The binder covers a largely acidic patch on a YCII-related domain-containing protein from Actinomycetes, a surface made of helices and their neighbouring loops.

Target sequence: MEYMLFICTDSTAPTTEPTVHTIEEWVAETTDGGTRRHGDRLRPANAATTVKLRGGCLSVTAGPFAETTEWIAGYDVIECGDLDEAIEIASRHPMAQLGQIEIRPMWPIE

The starting design is a 92-residue minibinder: SLEEKEKMLRKYKNALAYLQMKLELYENGEYMFRFSPYMYGLIGEDNPERAERFKELAKKEEPSKEDIEEFKKLLKEVIESFKKKIEEIKNQ

Structure prediction before any mutation:
Amino acid sequence: MEYMLFICTDSTAPTTEPTVHTIEEWVAETTDGGTRRHGDRLRPANAATTVKLRGGCLSVTAGPFAETTEWIAGYDVIECGDLDEAIEIASRHPMAQLGQIEIRPMWPIE
Amino acid sequence: SLEEKEKMLRKYKNALAYLQMKLELYENGEYMFRFSPYMYGLIGEDNPERAERFKELAKKEEPSKEDIEEFKKLLKEVIESFKKKIEEIKNQ
């Protein structure tokens, strides 16, 4: 089953300890194990564009869909057996410690 | 080296935190016997036979009450082994 890992900021996260893995180590380990499908960094939220269509009215605004102190900084798509396995994999990612990671199971379109 | 010692401590501490969370879930009736390949590797460095037994349990589609109790027992053993490992590394 595929899971989306949203790599998010968390301004309340403590920054006083070294991470379990560096990002390079995490990517290497998950790639070598066949777990990581792909992933990338995203430009900051100030580079976002939000598009809505309401009653035939198109609205296009600069910025994220909501003004927040936290944003999505990147993503990874992983393949594993279940959510418990996905939690363990995410827990070793440096941003689990330096930020926060939201895990979403994929729901493929037919 | 000091870098290697600190890295090993971080790895075992993270693994311990995960195993303790997993044990808590099982005490609340949630039973997922599977580990990631990384965790089977780390458990197997400590005790290869225990890692293989976990893999055998993970293959069961309908685990018995005895299988669940065995998993909990093995999980507690790994937790204690990793606690001891952390203390050994700290004292080196």

All structures and outcomes here are predictions from a model, and none has been tested by experiment. Each variant is built on the running best and compared with it.

Q: If we swap in Lys7→Arg, in the binder's first helix, does it hold onto the target any differently?

A: Yes, its predicted hold weakens. Both side chains are positive, and neither design can be placed reliably on the target, so contacts offer no explanation. The start remains the running best.

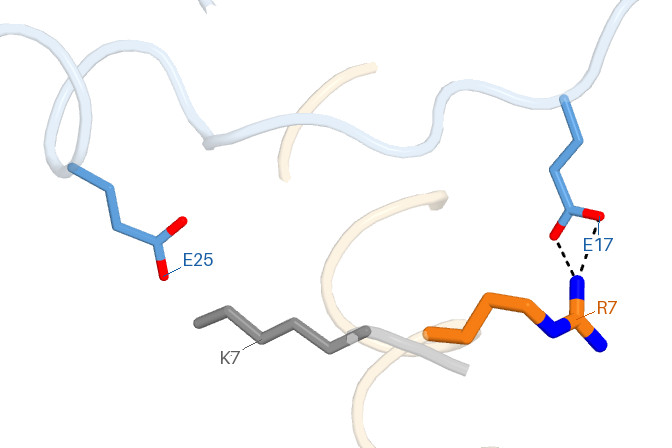
Lys7→Arg, with the old side chain gray, the new one orange, and target Glu17 and Glu25 blue. In every panel, a dashed line is a polar contact in that particular model; only those that persist from model to model count as bonds in the text.

Q: Does Met32→Ser, in a binder loop, strengthen or weaken the complex?

A: It is predicted to strengthen it. The binder now takes a defined position, with Ser32 hydrogen-bonding to target Asp82. A small hydroxyl probably suits this acidic spot better than a long nonpolar chain. Ser32 is carried forward.

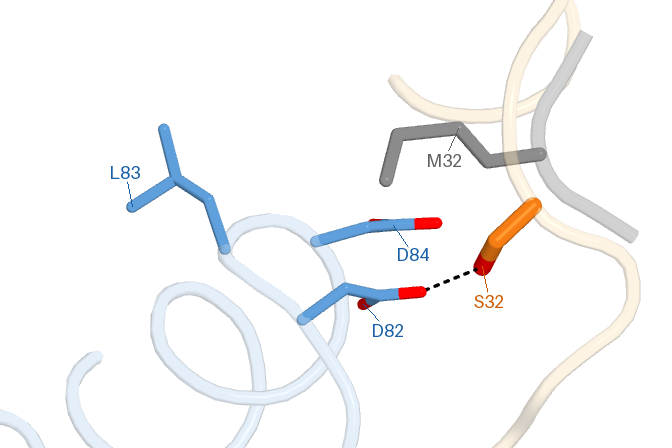
Met32→Ser beside target Asp82, Leu83 and Asp84.

Q: Estimate whether Tyr18→Phe, in the first helix, improves, impairs or maintains binding.

A: It is expected to improve it. Tyr18 hydrogen-bonds to target Asp84 and rests against Asp84 and Glu88. Without the hydroxyl, the ring lies against target Ile87 and Glu88, and this more nonpolar contact may outweigh the lost bond. Elsewhere, binder Ser32 meets target Asp84, while binder Ser36 gains a backbone hydrogen bond to Glu88 and trades contact with Glu85 for Ile89. Phe18 is kept.

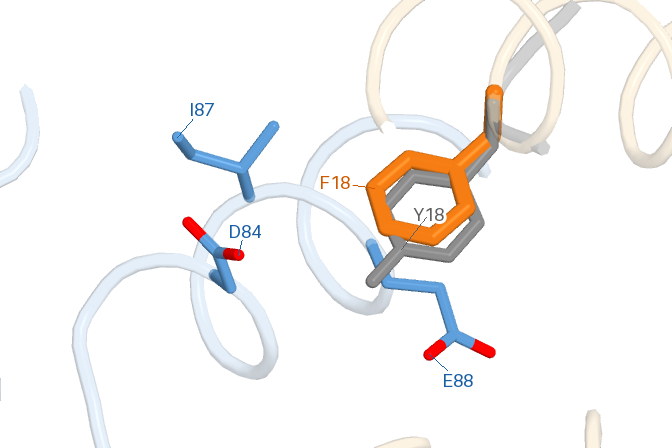
Tyr18→Phe with target Asp84, Ile87 and Glu88.

Q: Statement: the loop mutation Ser36→Asn would impair recognition of the target. True?

A: True, predicted recognition is greatly impaired. Ser36 hydrogen-bonds to target Glu88 and Arg92 and touches Ile89, whereas the variant has no dependable placement. The longer amide probably cannot fit the same bonding geometry.

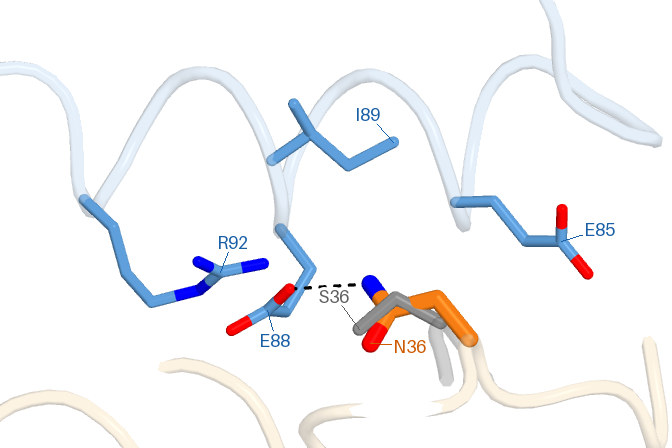
Ser36→Asn among target Glu85, Glu88, Ile89 and Arg92.

Q: Is the Leu25→Arg variant, altered in the first helix, predicted to be the better binder?

A: Yes, predicted better. Leucine makes no lasting contact, while arginine forms a salt bridge with target Asp84 and leans on Ile87. Its reach and charge apparently outweigh the loss of contact between binder Ser36 and target Ile89. Arg25 joins the running best.

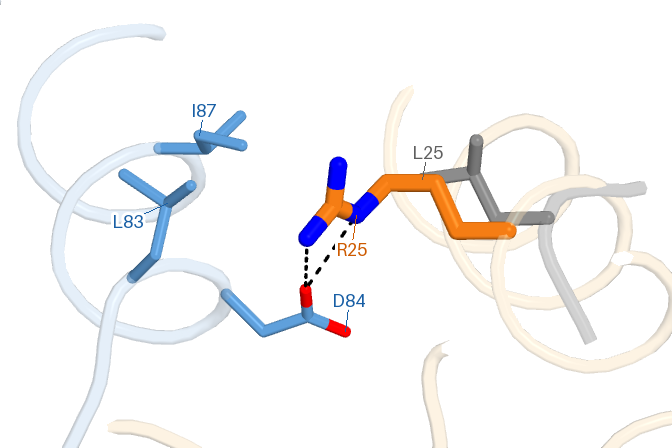
Leu25→Arg near target Leu83, Asp84 and Ile87.

Q: Could Tyr38→Arg, in the second helix, cost the binder some of its grip?

A: Yes, the modelled grip loosens. Tyrosine lies against target His21, Glu29 and Arg92. Arginine gains a salt bridge to Glu29, but leaves His21 and brings positive charge close to Arg92. Repulsion and lost ring packing plausibly cost more than the bridge returns.

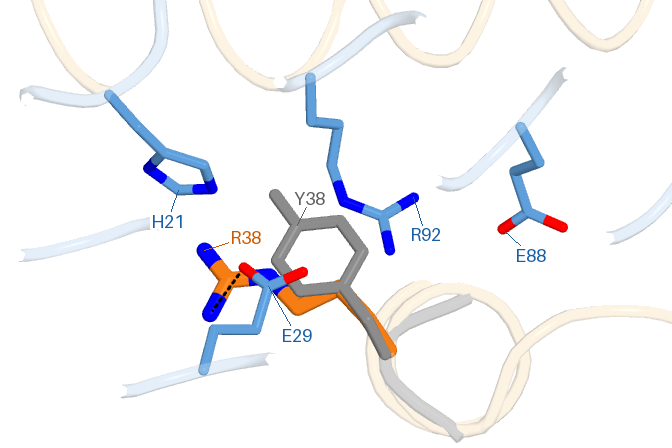
Tyr38→Arg with target His21, Glu29, Glu88 and Arg92.

Q: With Ser36→Leu in the loop, does the binder hold on any differently?

A: Yes, its predicted hold is far weaker. Leucine touches target Glu85, Glu88 and Ile89 and has a backbone hydrogen bond to Glu88, but lacks serine's side-chain bond to it. Binder Tyr38 shifts from target His21 and Glu29 to Glu88, and binder Arg34 leaves Asp82. The bulk seems to disturb its neighbours.

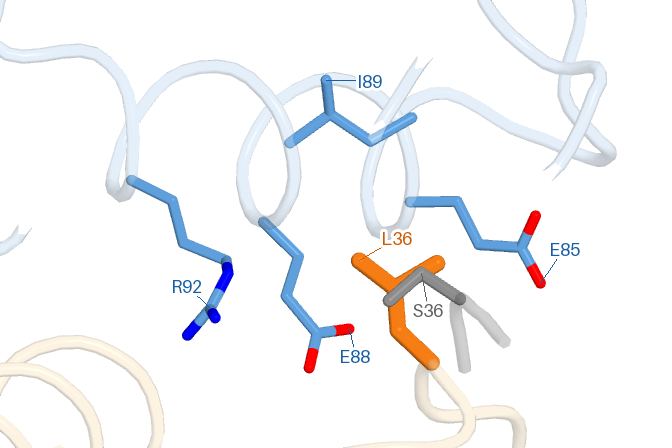
Ser36→Leu among target Glu85, Glu88, Ile89 and Arg92.

Q: Does the loop mutation Arg34→Asn strengthen or weaken the complex?

A: Neither, in the model. Arginine rests on target Gly81 and Asp82 and forms a salt bridge with Glu85. Asparagine keeps only the Asp82 contact but adds a hydrogen bond there, perhaps an even trade. Arg34 stays.

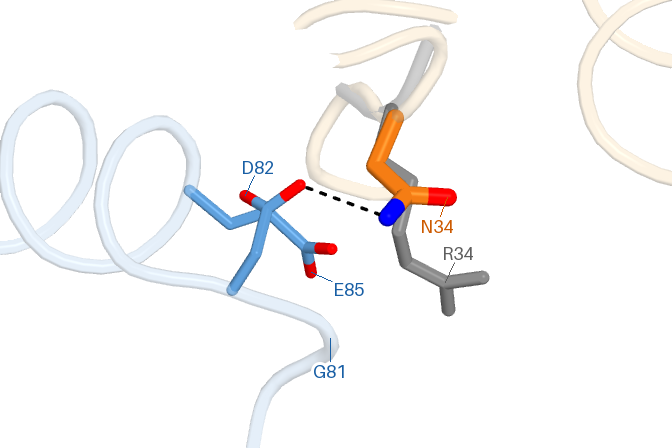
Arg34→Asn beside target Gly81, Asp82 and Glu85.

Q: Estimate whether Phe18→His, in the first helix, improves, impairs or maintains binding.

A: It is expected to impair it. Phenylalanine spans target Asp84, Ile87 and Glu88, while histidine reaches only Glu88. Binder Arg34 also loses its salt bridge to target Glu85, though binder Ser36 and Pro37 gain contacts. The smaller, more polar ring probably covers this patch less well.

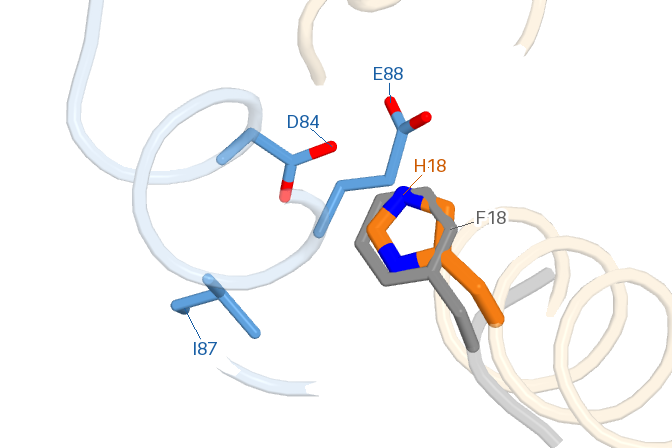
Phe18→His with target Asp84, Ile87 and Glu88.

Q: Statement: the loop mutation Ser32→Glu would impair recognition. True?

A: True, and the predicted loss is large. Glutamate touches target Asp82 and Asp84, but replaces serine's hydrogen bond to Asp82 with a nearby negative charge. Binder Arg34 also leaves Asp82. Repulsion is the likely cause.

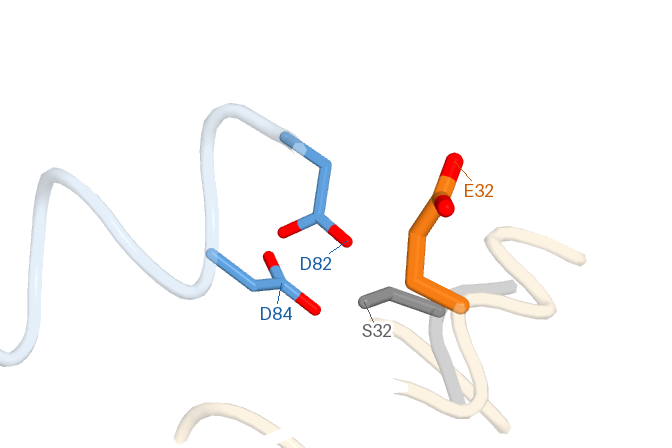
Ser32→Glu beside target Asp82 and Asp84.

Q: Is the first-helix variant Phe18→Leu predicted to be the better binder?

A: No, predicted far worse. Leucine keeps target Ile87 and Glu88 and exchanges Asp84 for Ser91. A branched chain may replace a flat ring poorly, though the contacts do not explain so large a drop.

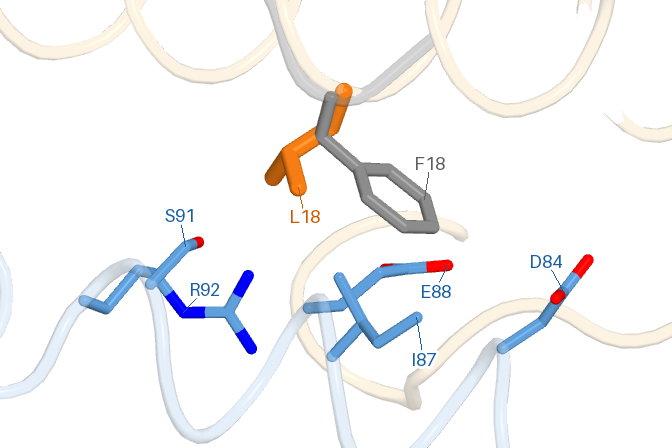
Phe18→Leu with target Asp84, Ile87, Glu88, Ser91 and Arg92.

Q: Could Lys22→Thr, in the first helix, cost the binder some grip?

A: Yes, the computed grip loosens sharply. Lysine forms a salt bridge with target Asp84, and with short, neutral threonine the binder no longer settles in a reliable position. This suggests the charge pair is an anchor.

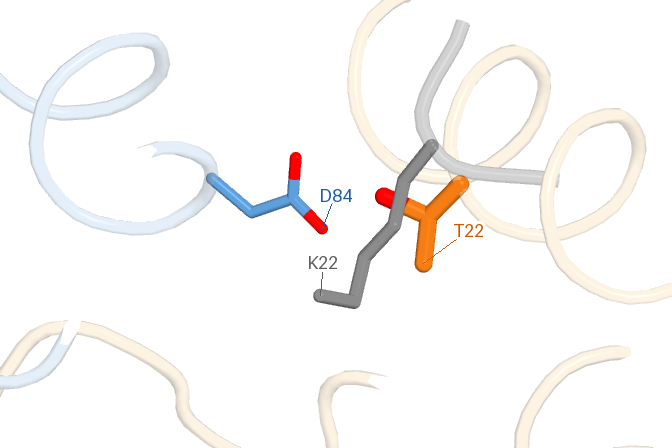
Lys22→Thr near target Asp84.

Q: If we swap Phe18→Asn into the first helix, does the binder hold on any differently?

A: Yes, it is predicted to hold less well. Asparagine stays against target Glu88 and hydrogen-bonds to Ser91, but gives up Asp84 and Ile87. The salt bridge from binder Arg34 to target Glu85 also goes. The new bond apparently cannot make up the difference.

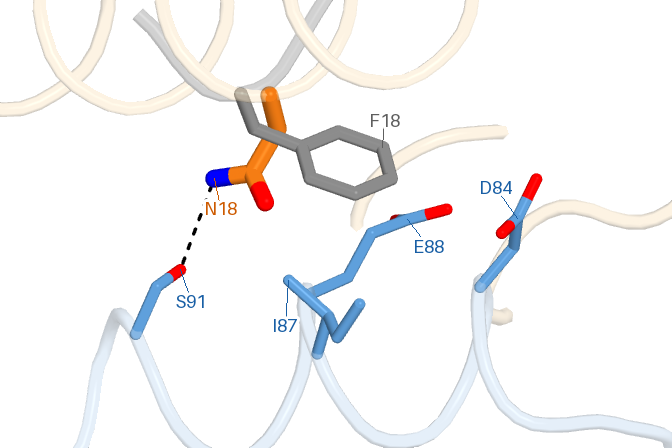
Phe18→Asn with target Asp84, Ile87, Glu88 and Ser91.

Q: Does Phe18→Trp, at the same position, strengthen or weaken the complex?

A: It strengthens the modelled complex. Like phenylalanine, tryptophan lies across target Asp84, Ile87 and Glu88, and binder Ser36 regains target Ile89. The broader ring system probably covers the same surface more fully. Trp18 is carried forward.

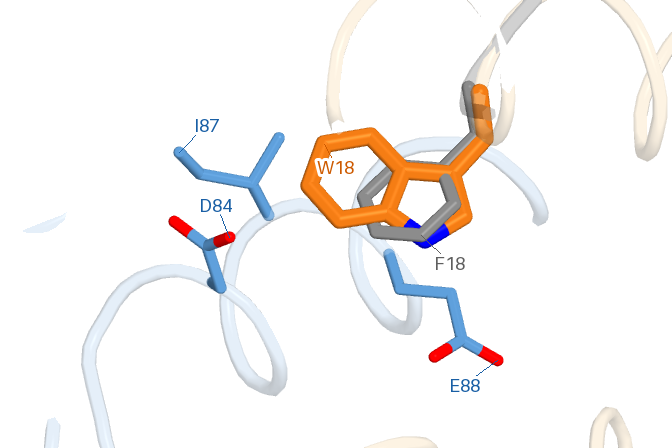
Phe18→Trp with target Asp84, Ile87 and Glu88.

Q: Estimate whether Arg25→Lys, in the first helix, improves, impairs or maintains binding.

A: It is expected to impair it. Lysine preserves the salt bridge to target Asp84 but loses contact with Ile87, suggesting that arginine contributes packing as well as charge.

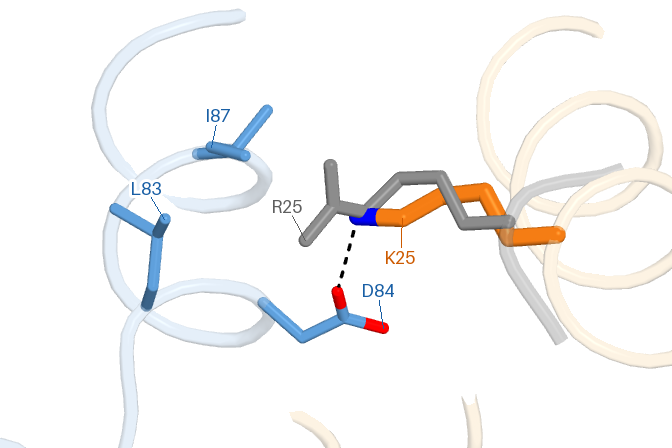
Arg25→Lys near target Leu83, Asp84 and Ile87.

Q: Statement: Pro37→Asn, in the second helix, would impair recognition. True?

A: Not true; predicted recognition stays about steady. Proline only grazes target Gly33 and Glu85, and asparagine makes no persistent contact, so there seems little to lose. Pro37 remains.

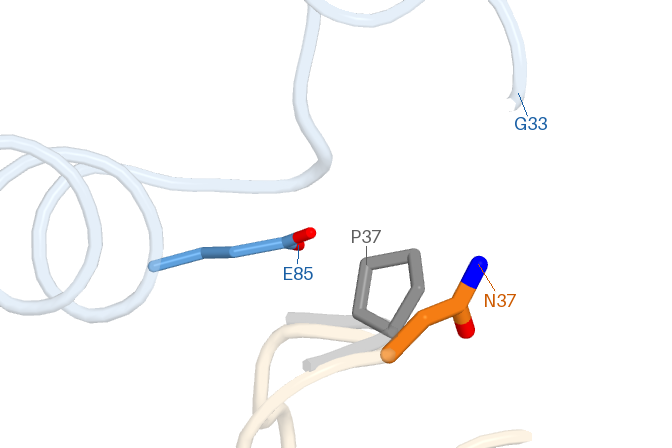
Pro37→Asn near target Gly33 and Glu85.

Q: Is the loop variant Ser36→Thr predicted to be the better binder?

A: No, predicted comparable. Threonine retains the hydrogen bonds to target Glu88 and Arg92 and the contact with Ile89, probably because it too offers a hydroxyl close to the backbone. Added contact with target Glu85, and a hydrogen bond from binder Trp18 to Glu88, bring no clear benefit. Ser36 stays.

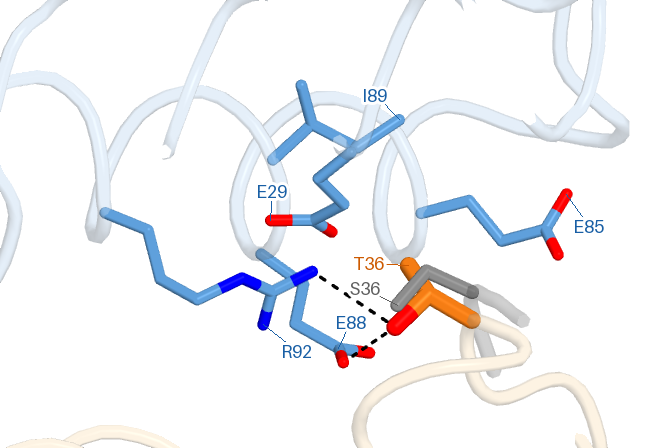
Ser36→Thr among target Glu29, Glu85, Glu88, Ile89 and Arg92.

Q: Could Lys11→Leu, in the first helix, cost the binder some grip?

A: No, the predicted grip stays much as before. Lysine brushes target Val20, and leucine brushes Val20 and His21, so the position appears peripheral. Lys11 is retained.

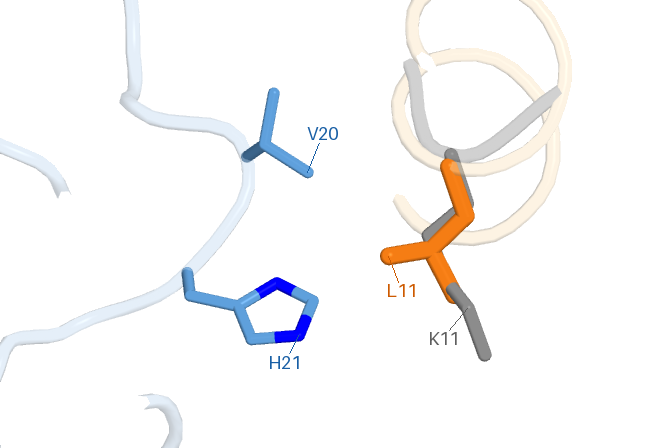
Lys11→Leu near target Val20 and His21.

The best design overall carries Tyr18→Trp/Leu25→Arg/Met32→Ser. It has a confidently modelled interface and is predicted to bind far better than the start.

Its sequence: SLEEKEKMLRKYKNALAWLQMKLERYENGEYSFRFSPYMYGLIGEDNPERAERFKELAKKEEPSKEDIEEFKKLLKEVIESFKKKIEEIKNQ

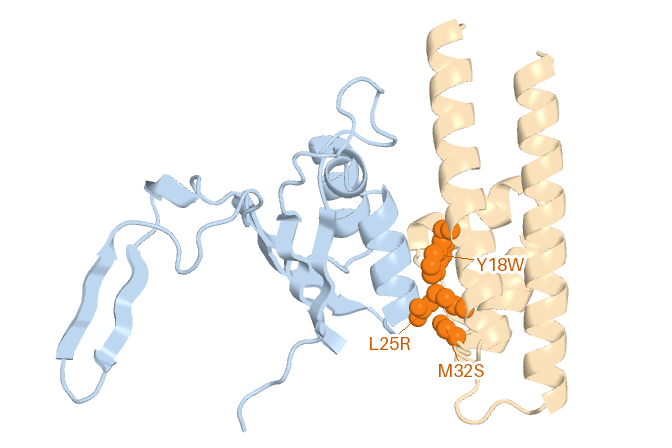
The final complex, with the target pale blue, the binder pale orange, and the side chains that differ from the start as orange spheres.

The predictions favor a binder that covers target Ile87 and complements the acids around it. At binder position 18 they favor a broad aromatic side chain, with tryptophan the best tried. Lys22 and Arg25 supply long, positive partners for target Asp84, the arginine also reaching Ile87. In the binder's loop, small hydroxyl side chains fare best: serine at 32 for target Asp82, and serine or threonine at 36 for target Glu88 and Arg92. Binder Tyr38 extends the interface over target His21, Glu29 and Arg92, while binder positions 11, 34 and 37 tolerate the mutations tried.

On the binder, the predictions argue against smaller side chains at 18, a short neutral one at 22, bulk at 36, and charges that meet their like, whether an acid at 32 beside target Asp82 or a base at 38 beside target Arg92.